# Side-chain preferences of a minibinder against 3-hydroxyacyl-CoA dehydrogenase

A glutamate that meets both hydrophobic and positively charged binder side chains marks this site on the target, 3-hydroxyacyl-CoA dehydrogenase from Micrococcaceae. A 77-residue minibinder lays two helices and their connecting loop across the surrounding β-strands. All structures and binding outcomes here are computed from modelled complexes, not measured.

Target sequence: MRALARTIAQAAVEVLAGTRPVQQLSRTLDPGCLAALQHRAALTRAHAASVQGGQSRLHRSPMVRSVHLCAVTDGVYEASLVVSEELRSRAVAMRLEGNNGAWKVTALEIG

Starting binder: GPEEARELKKSQITANLVKVAIRILKKPASKLSKEEMIKIIKSNIKILENAFEESSIITDEMISDYKELKRMLKAVQ

A model of the two together, with the target as the first chain:
Amino acid sequence: MRALARTIAQAAVEVLAGTRPVQQLSRTLDPGCLAALQHRAALTRAHAASVQGGQSRLHRSPMVRSVHLCAVTDGVYEASLVVSEELRSRAVAMRLEGNNGAWKVTALEIG
Amino acid sequence: GPEEARELKKSQITANLVKVAIRILKKPASKLSKEEMIKIIKSNIKILENAFEESSIITDEMISDYKELKRMLKAVQ
């Protein structure tokens, strides 16, 4: 579970950074989470395009610094992660729900 | 100095970590049982309690998040 949460959190931050297509998360995030991430990534991209200096265009891989995992029940986990980028760290919280051996993100918040 | 700035940023990110978890708990569409909510709330309280013990800087946001979690825990019973 820790490895999955780290992978999702890193990928979600990469989507916001513009270095990963959001569609790569379509099987992992539920439709609501996917749409919200896509919308926020579009807003982030529009803002970055308006900023002089281009500093946000450096594409270092985000790094997961910490993972706090709560086994809520057999089919539900909540994860809280710190993901660092070049100039900032982001808080990521997610809920993971298991169904038929597959895990999906059913809630996602990124700071 | 630069060390204090790093410690402040660590405390700020810890508060933000708990804040995003609180936002998930407060979603109207969330269908968590009482027991599930208690586990998540206690898990986030522990994050802050560990930070209070380890951090040289305790921010108003950390305290606010802690008070909110305590309030939510009492309300859920």

That glutamate is target Glu109. Each variant mutates the current lead, initially the starting binder, and is compared with it.

## Ile13→Glu

Ile13→Glu is predicted to be strongly deleterious. On helix 1, the isoleucine rests against target Val82, Ser89 and Ala91, whereas the glutamate variant has no reliable binding mode. Placing a charge on this largely nonpolar patch may be costly in this background.

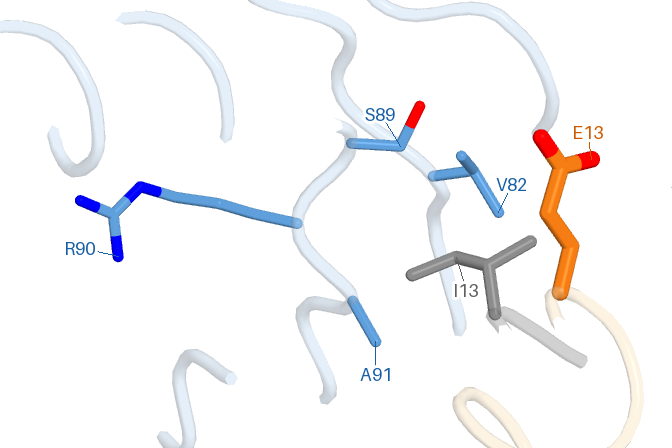
Ile13→Glu, with the old side chain in gray, the new one in orange, and target Val82, Ser89, Arg90 and Ala91 in blue. Throughout, dashed lines are the polar contacts of just the one model drawn; a bond that most other predictions lack is treated as absent in the text.

## Ile13→Glu + Ile24→His

Ile13→Glu + Ile24→His is predicted to bind better and becomes the current lead. Glu13 hydrogen-bonds to target Ser89. Further along helix 1, His24 keeps the isoleucine's contacts with target Ala93, Met94, Ala107 and Glu109 and adds a hydrogen bond to Glu78. Binder Lys27 gains a hydrogen bond to the target's Leu108 backbone, while binder Val20 loses contact with Ala93.

Only His24 separates this variant from the previous one, so it accounts for the rescue, perhaps by anchoring the helix through Glu78.

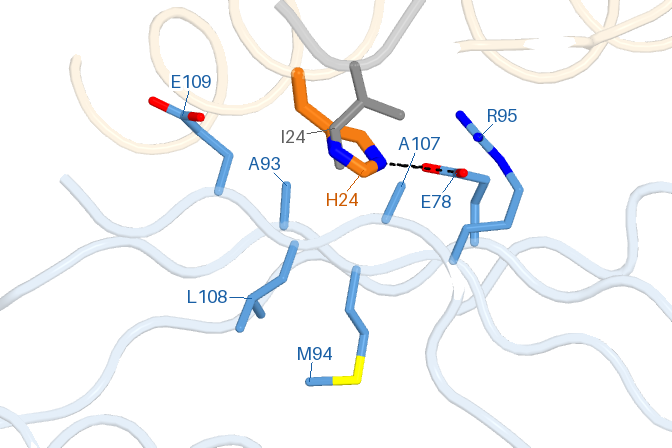
Ile24→His among target Glu78, Ala93, Met94, Ala107 and Glu109.

## Val20→His

With Val20→His, binding is predicted to be much weaker. The helix 1 valine lies against target Ala91 and Glu109, and the histidine variant cannot be placed with confidence. A larger, polar ring probably fits poorly between helix and sheet.

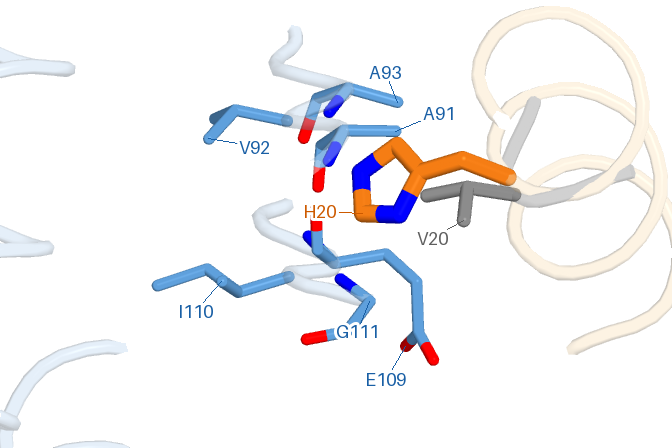
Val20→His overlaid on the lead's pose, near target Ala91, Ala93 and Glu109.

## Val20→Ala

Val20→Ala is predicted to be very harmful. Trimming the side chain that meets target Ala91 and Glu109 leaves no dependable complex. Together with the histidine result, this suggests a space that needs filling but has little room to spare.

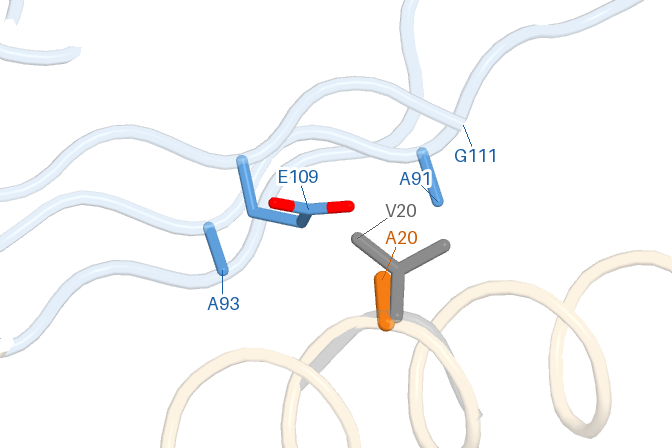
Val20→Ala overlaid on the lead's pose, near target Ala91, Ala93 and Glu109.

## Ala21→Trp + Glu36→Leu

The Ala21→Trp + Glu36→Leu variant is predicted to bind far worse. In the lead, Ala21 on helix 1 grazes target Ser80 and Ala93, and Glu36 on helix 2 contacts target Val72. The variant's placement is uncertain. Tryptophan may crowd the sheet, although neither mutation is tested alone.

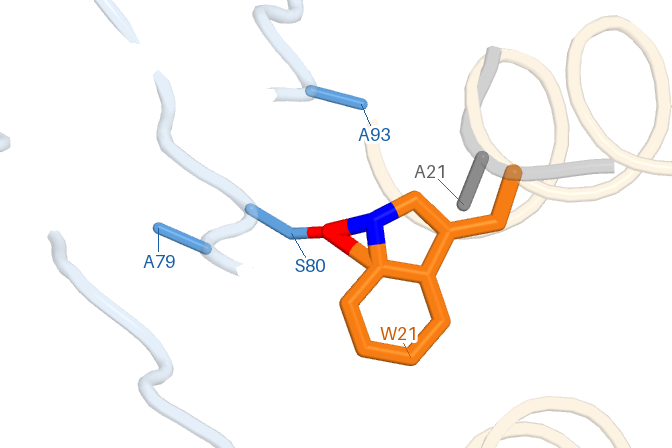
Ala21→Trp beside target Ala79, Ser80 and Ala93.

## Ser30→Gly + Asn50→Asp

Ser30→Gly + Asn50→Asp is predicted to be beneficial, and both mutations are carried forward. Ser30 in the loop only brushes target Arg95, and glycine makes no persistent contact. Position 50 on helix 2 has no steady target partner before or after. The contacts do not explain the gain.

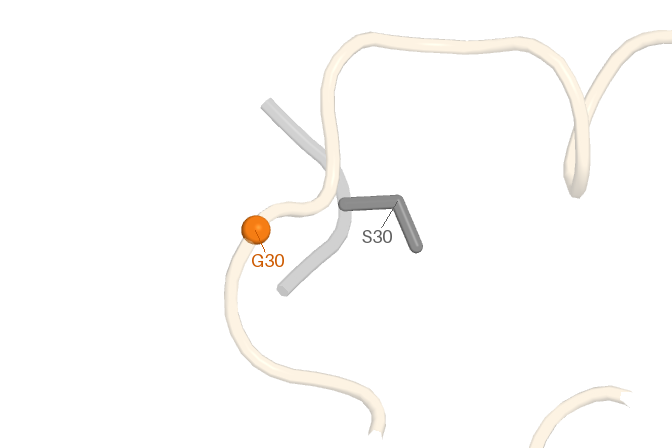
Ser30→Gly, with the previous binder overlaid on the new pose and no target residue near enough to draw.

## Arg23→His + Ile47→Gln

Much weaker binding is predicted for Arg23→His + Ile47→Gln. Arg23 on helix 1 forms a salt bridge with target Glu109, which the shorter histidine scarcely reaches. On helix 2, Gln47 keeps the isoleucine's contact with target His68 and adds a hydrogen bond.

The binder also shifts: its Glu13 leaves target Ser89, and its Leu17 exchanges target Ser80 for Ser66, Val67 and His68. The new hydrogen bond apparently cannot offset the accompanying losses.

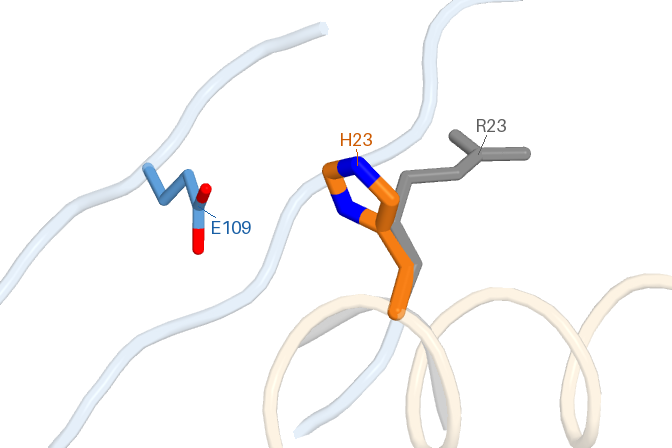
Arg23→His near target Glu109, with the previous binder overlaid on the new pose.

## Lys27→Asn + Ile47→Tyr

Together, Lys27→Asn + Ile47→Tyr are predicted to be highly deleterious. The loop lysine pairs with target Glu109 and hydrogen-bonds to the Leu108 backbone, while Ile47 meets target His68. No convincing complex emerges for the variant. Asparagine lacks lysine's reach and charge, and tyrosine may be too bulky, so either could be responsible.

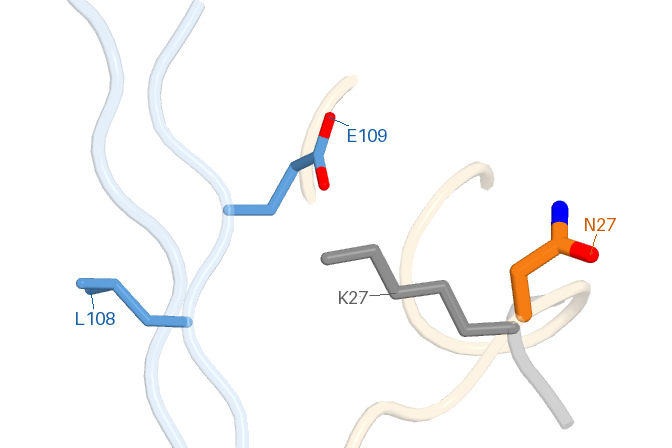
Lys27→Asn overlaid on the lead's pose, beside target Leu108 and Glu109.

## Leu17→Met + His24→Phe

Leu17→Met + His24→Phe is predicted to bind much more weakly. On helix 1, Met17 retains target Ser80, Leu81 and Val82 but trades Ala91 for His68, and binder Glu13 picks up Val82. Phe24 spreads over more of the target, including Arg95 and Leu108, yet cannot hydrogen-bond to Glu78. Broader packing may be a poor substitute for that bond, though methionine could share the blame.

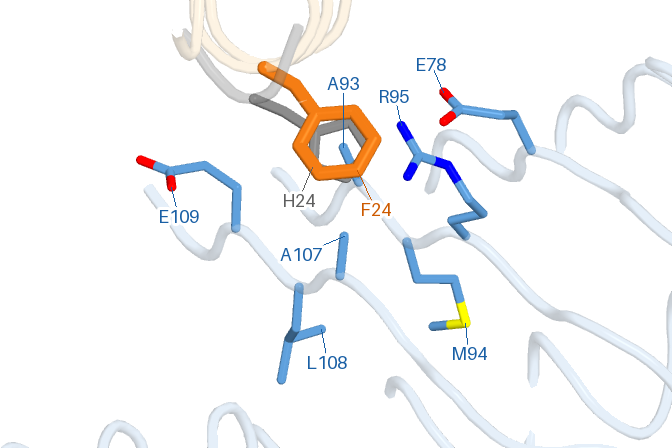
His24→Phe among target Glu78, Ala93, Arg95, Leu108 and Glu109.

## His24→Gln + Leu32→Val

The pair His24→Gln + Leu32→Val is predicted to be very harmful. It replaces the ring bonded to target Glu78 and shortens the loop residue lying against target Arg95, leaving the binding mode unresolved. Glutamine can donate a hydrogen bond, so the loss may reflect the missing ring shape, valine's shorter reach, or both.

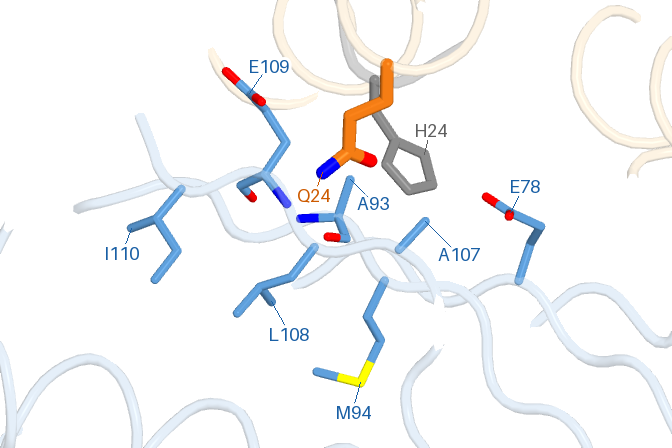
His24→Gln overlaid on the lead's pose, near target Glu78, Ala93, Met94 and Glu109.

## Arg23→Val + Lys27→Tyr

Arg23→Val + Lys27→Tyr is predicted to bind far worse. Both original residues form salt bridges with target Glu109, and the variant finds no reliable position. Removing the positive charge around this carboxylate is a plausible cause.

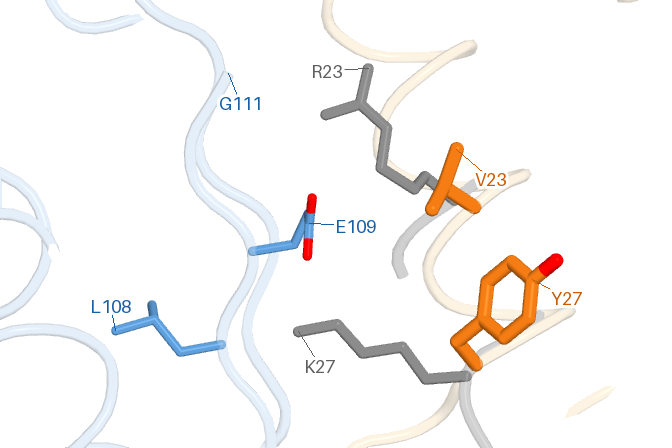
Arg23→Val + Lys27→Tyr overlaid on the lead's pose, beside target Leu108, Glu109 and Gly111.

## Ile40→His

Ile40→His is predicted to be strongly deleterious. The helix 2 isoleucine spans target Val72 and Glu78, whereas histidine keeps only Glu78. Binder Glu36 and Lys39 gain contacts with target Thr73 and Cys70, respectively, but these seem not to replace the nonpolar packing against Val72.

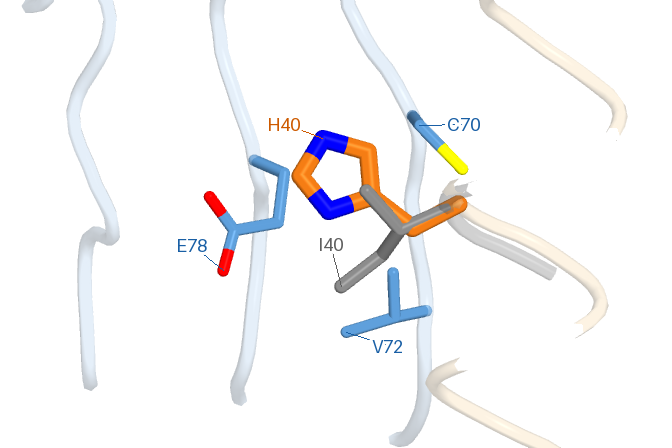
Ile40→His beside target Cys70, Val72 and Glu78.

## Ile40→Val

The Ile40→Val variant is predicted to bind more tightly and becomes the current lead. Valine preserves contact with both target Val72 and Glu78. A smaller branched hydrophobe may fit more comfortably, although the unchanged partners offer no direct explanation.

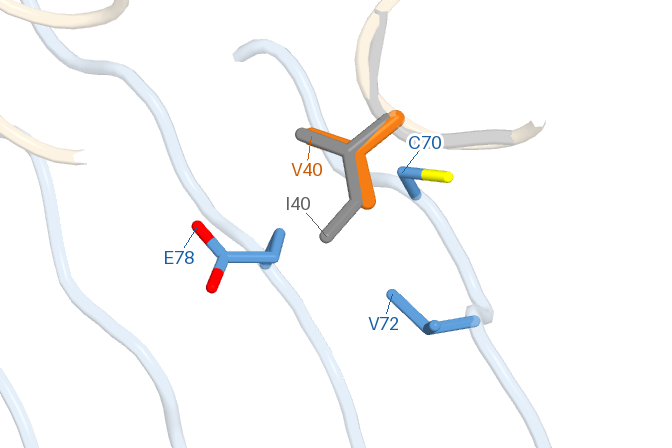
Ile40→Val beside target Cys70, Val72 and Glu78.

## Arg23→Tyr + Ala29→Tyr

For Arg23→Tyr + Ala29→Tyr, predicted binding is much worse. Tyr23 still touches target Glu109 but forms no salt bridge, and loop position 29 only skims target Arg95 before and after. The binder moves, separating its Val20 from target Glu109 and its His24 from target Met94 and Ala107. The lost charge and the displacement may both contribute.

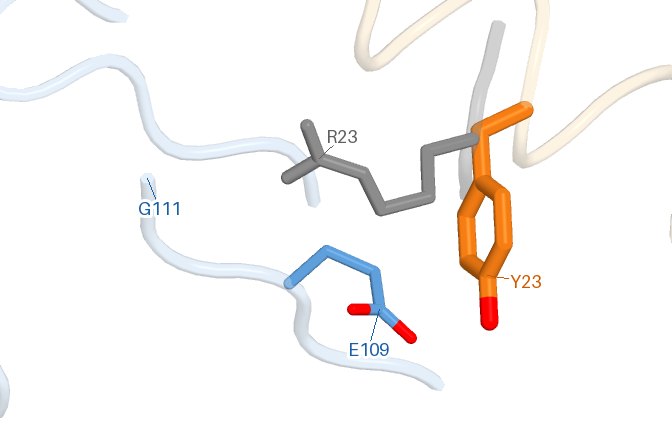
Arg23→Tyr near target Glu109 and Gly111.

## Glu13→Asp

Glu13→Asp is predicted to be neutral, so the lead keeps glutamate. The shorter aspartate contacts target Val82 instead of Ser89, and binder Lys9 now hydrogen-bonds to that serine. This exchange may explain the tolerance.

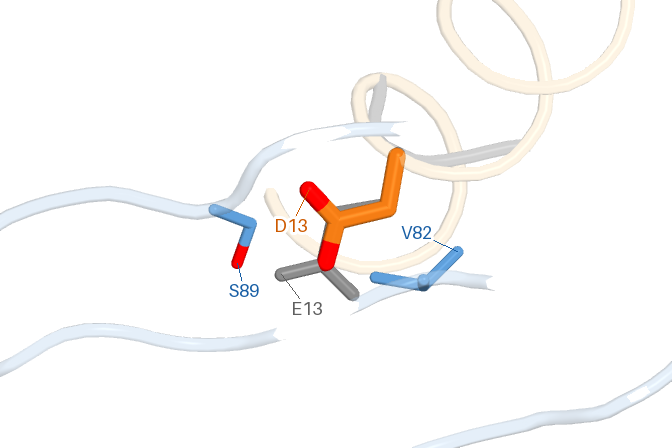
Glu13→Asp beside target Val82 and Ser89.

## Glu13→Phe + Leu17→Tyr

Glu13→Phe + Leu17→Tyr is predicted to be highly harmful. In the current lead, Glu13 bonds to target Ser89, and Leu17 nestles against target His68, Ser80, Leu81 and Val82. The variant yields no trustworthy arrangement, possibly because aromatic rings on successive helical turns overfill this part of the interface.

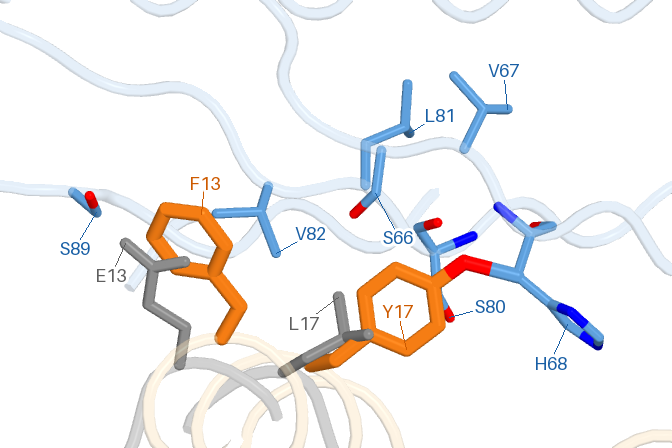
Glu13→Phe + Leu17→Tyr near target His68, Ser80, Leu81, Val82 and Ser89.

## Glu13→Lys + Leu32→Lys

With Glu13→Lys + Leu32→Lys, the design is predicted to bind far more weakly. The original residues meet target Ser89 and Arg95, respectively, and the variant has no well-defined placement. Lys13 could be repelled by nearby target Arg65, and Lys32 by Arg95, but their effects cannot be separated.

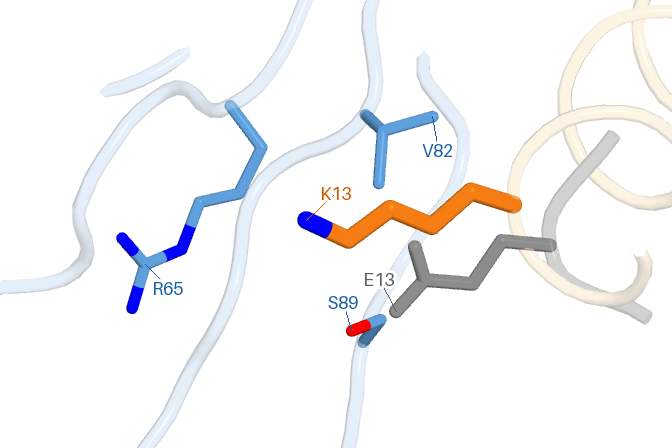
Glu13→Lys overlaid on the lead's pose, near target Arg65, Val82 and Ser89.

## Asn16→Tyr

Asn16→Tyr is predicted to be harmless but brings no clear gain and is not retained. The helix 1 asparagine hardly reaches target Ala91, whereas tyrosine lies against target Arg90, Ala91 and Gly111 and hydrogen-bonds to Arg88. Binder Glu13 loses its packing against Ser89, which may offset some of the added contact.

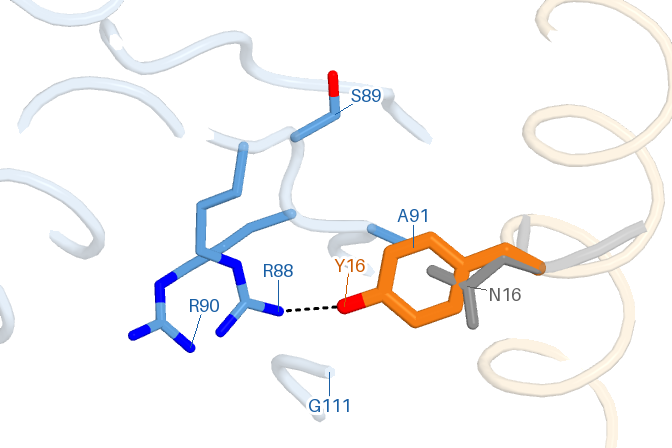
Asn16→Tyr among target Arg88, Ser89, Arg90, Ala91 and Gly111.

## Ile13→Glu + Ile24→His + Ser30→Gly + Ile40→Val + Asn50→Asp

The best design overall carries these five mutations. It is predicted to bind far better than the starting binder, and its interface is modelled with confidence.

Final binder: GPEEARELKKSQETANLVKVAIRHLKKPAGKLSKEEMIKVIKSNIKILEDAFEESSIITDEMISDYKELKRMLKAVQ

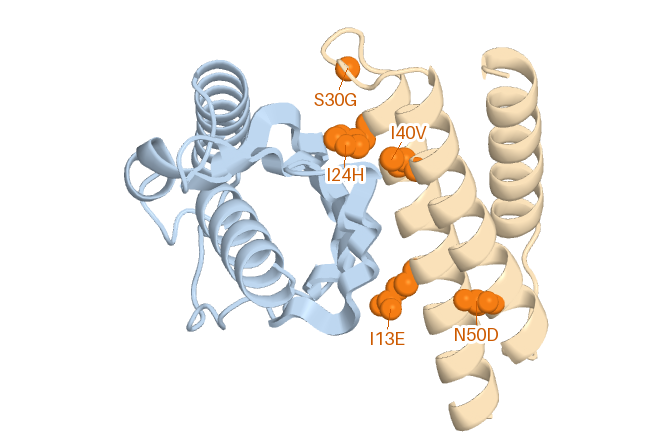
The final complex, with the target in pale blue, the binder in pale orange, and side chains that differ from the start as orange spheres.

## What the target asks of a binder

On helix 1, the predictions favor aliphatic side chains of moderate size: Leu17 against target His68 and Ser80 to Val82, and Val20 against target Ala91 and Glu109. They favor histidine at position 24, which combines packing with a hydrogen bond to target Glu78, and long, positive residues at 23 and 27 around target Glu109. With His24 present, either glutamate or aspartate serves at position 13.

In the loop, the favored design keeps Leu32 against target Arg95. On helix 2, valine is preferred at position 40, with Glu36 and Lys39 also meeting target Val72, Ser43 meeting Cys70, and Ile47 meeting His68.

The predictions argue directly against alanine or histidine at position 20 and histidine at 40. Paired mutations, which are less conclusive, also discourage aromatic bulk at 13, 17 and 21, lysine at 13 and 32, replacing His24 with phenylalanine or glutamine, and removing the salt bridges to Glu109. Added contact alone does not reliably improve predicted binding.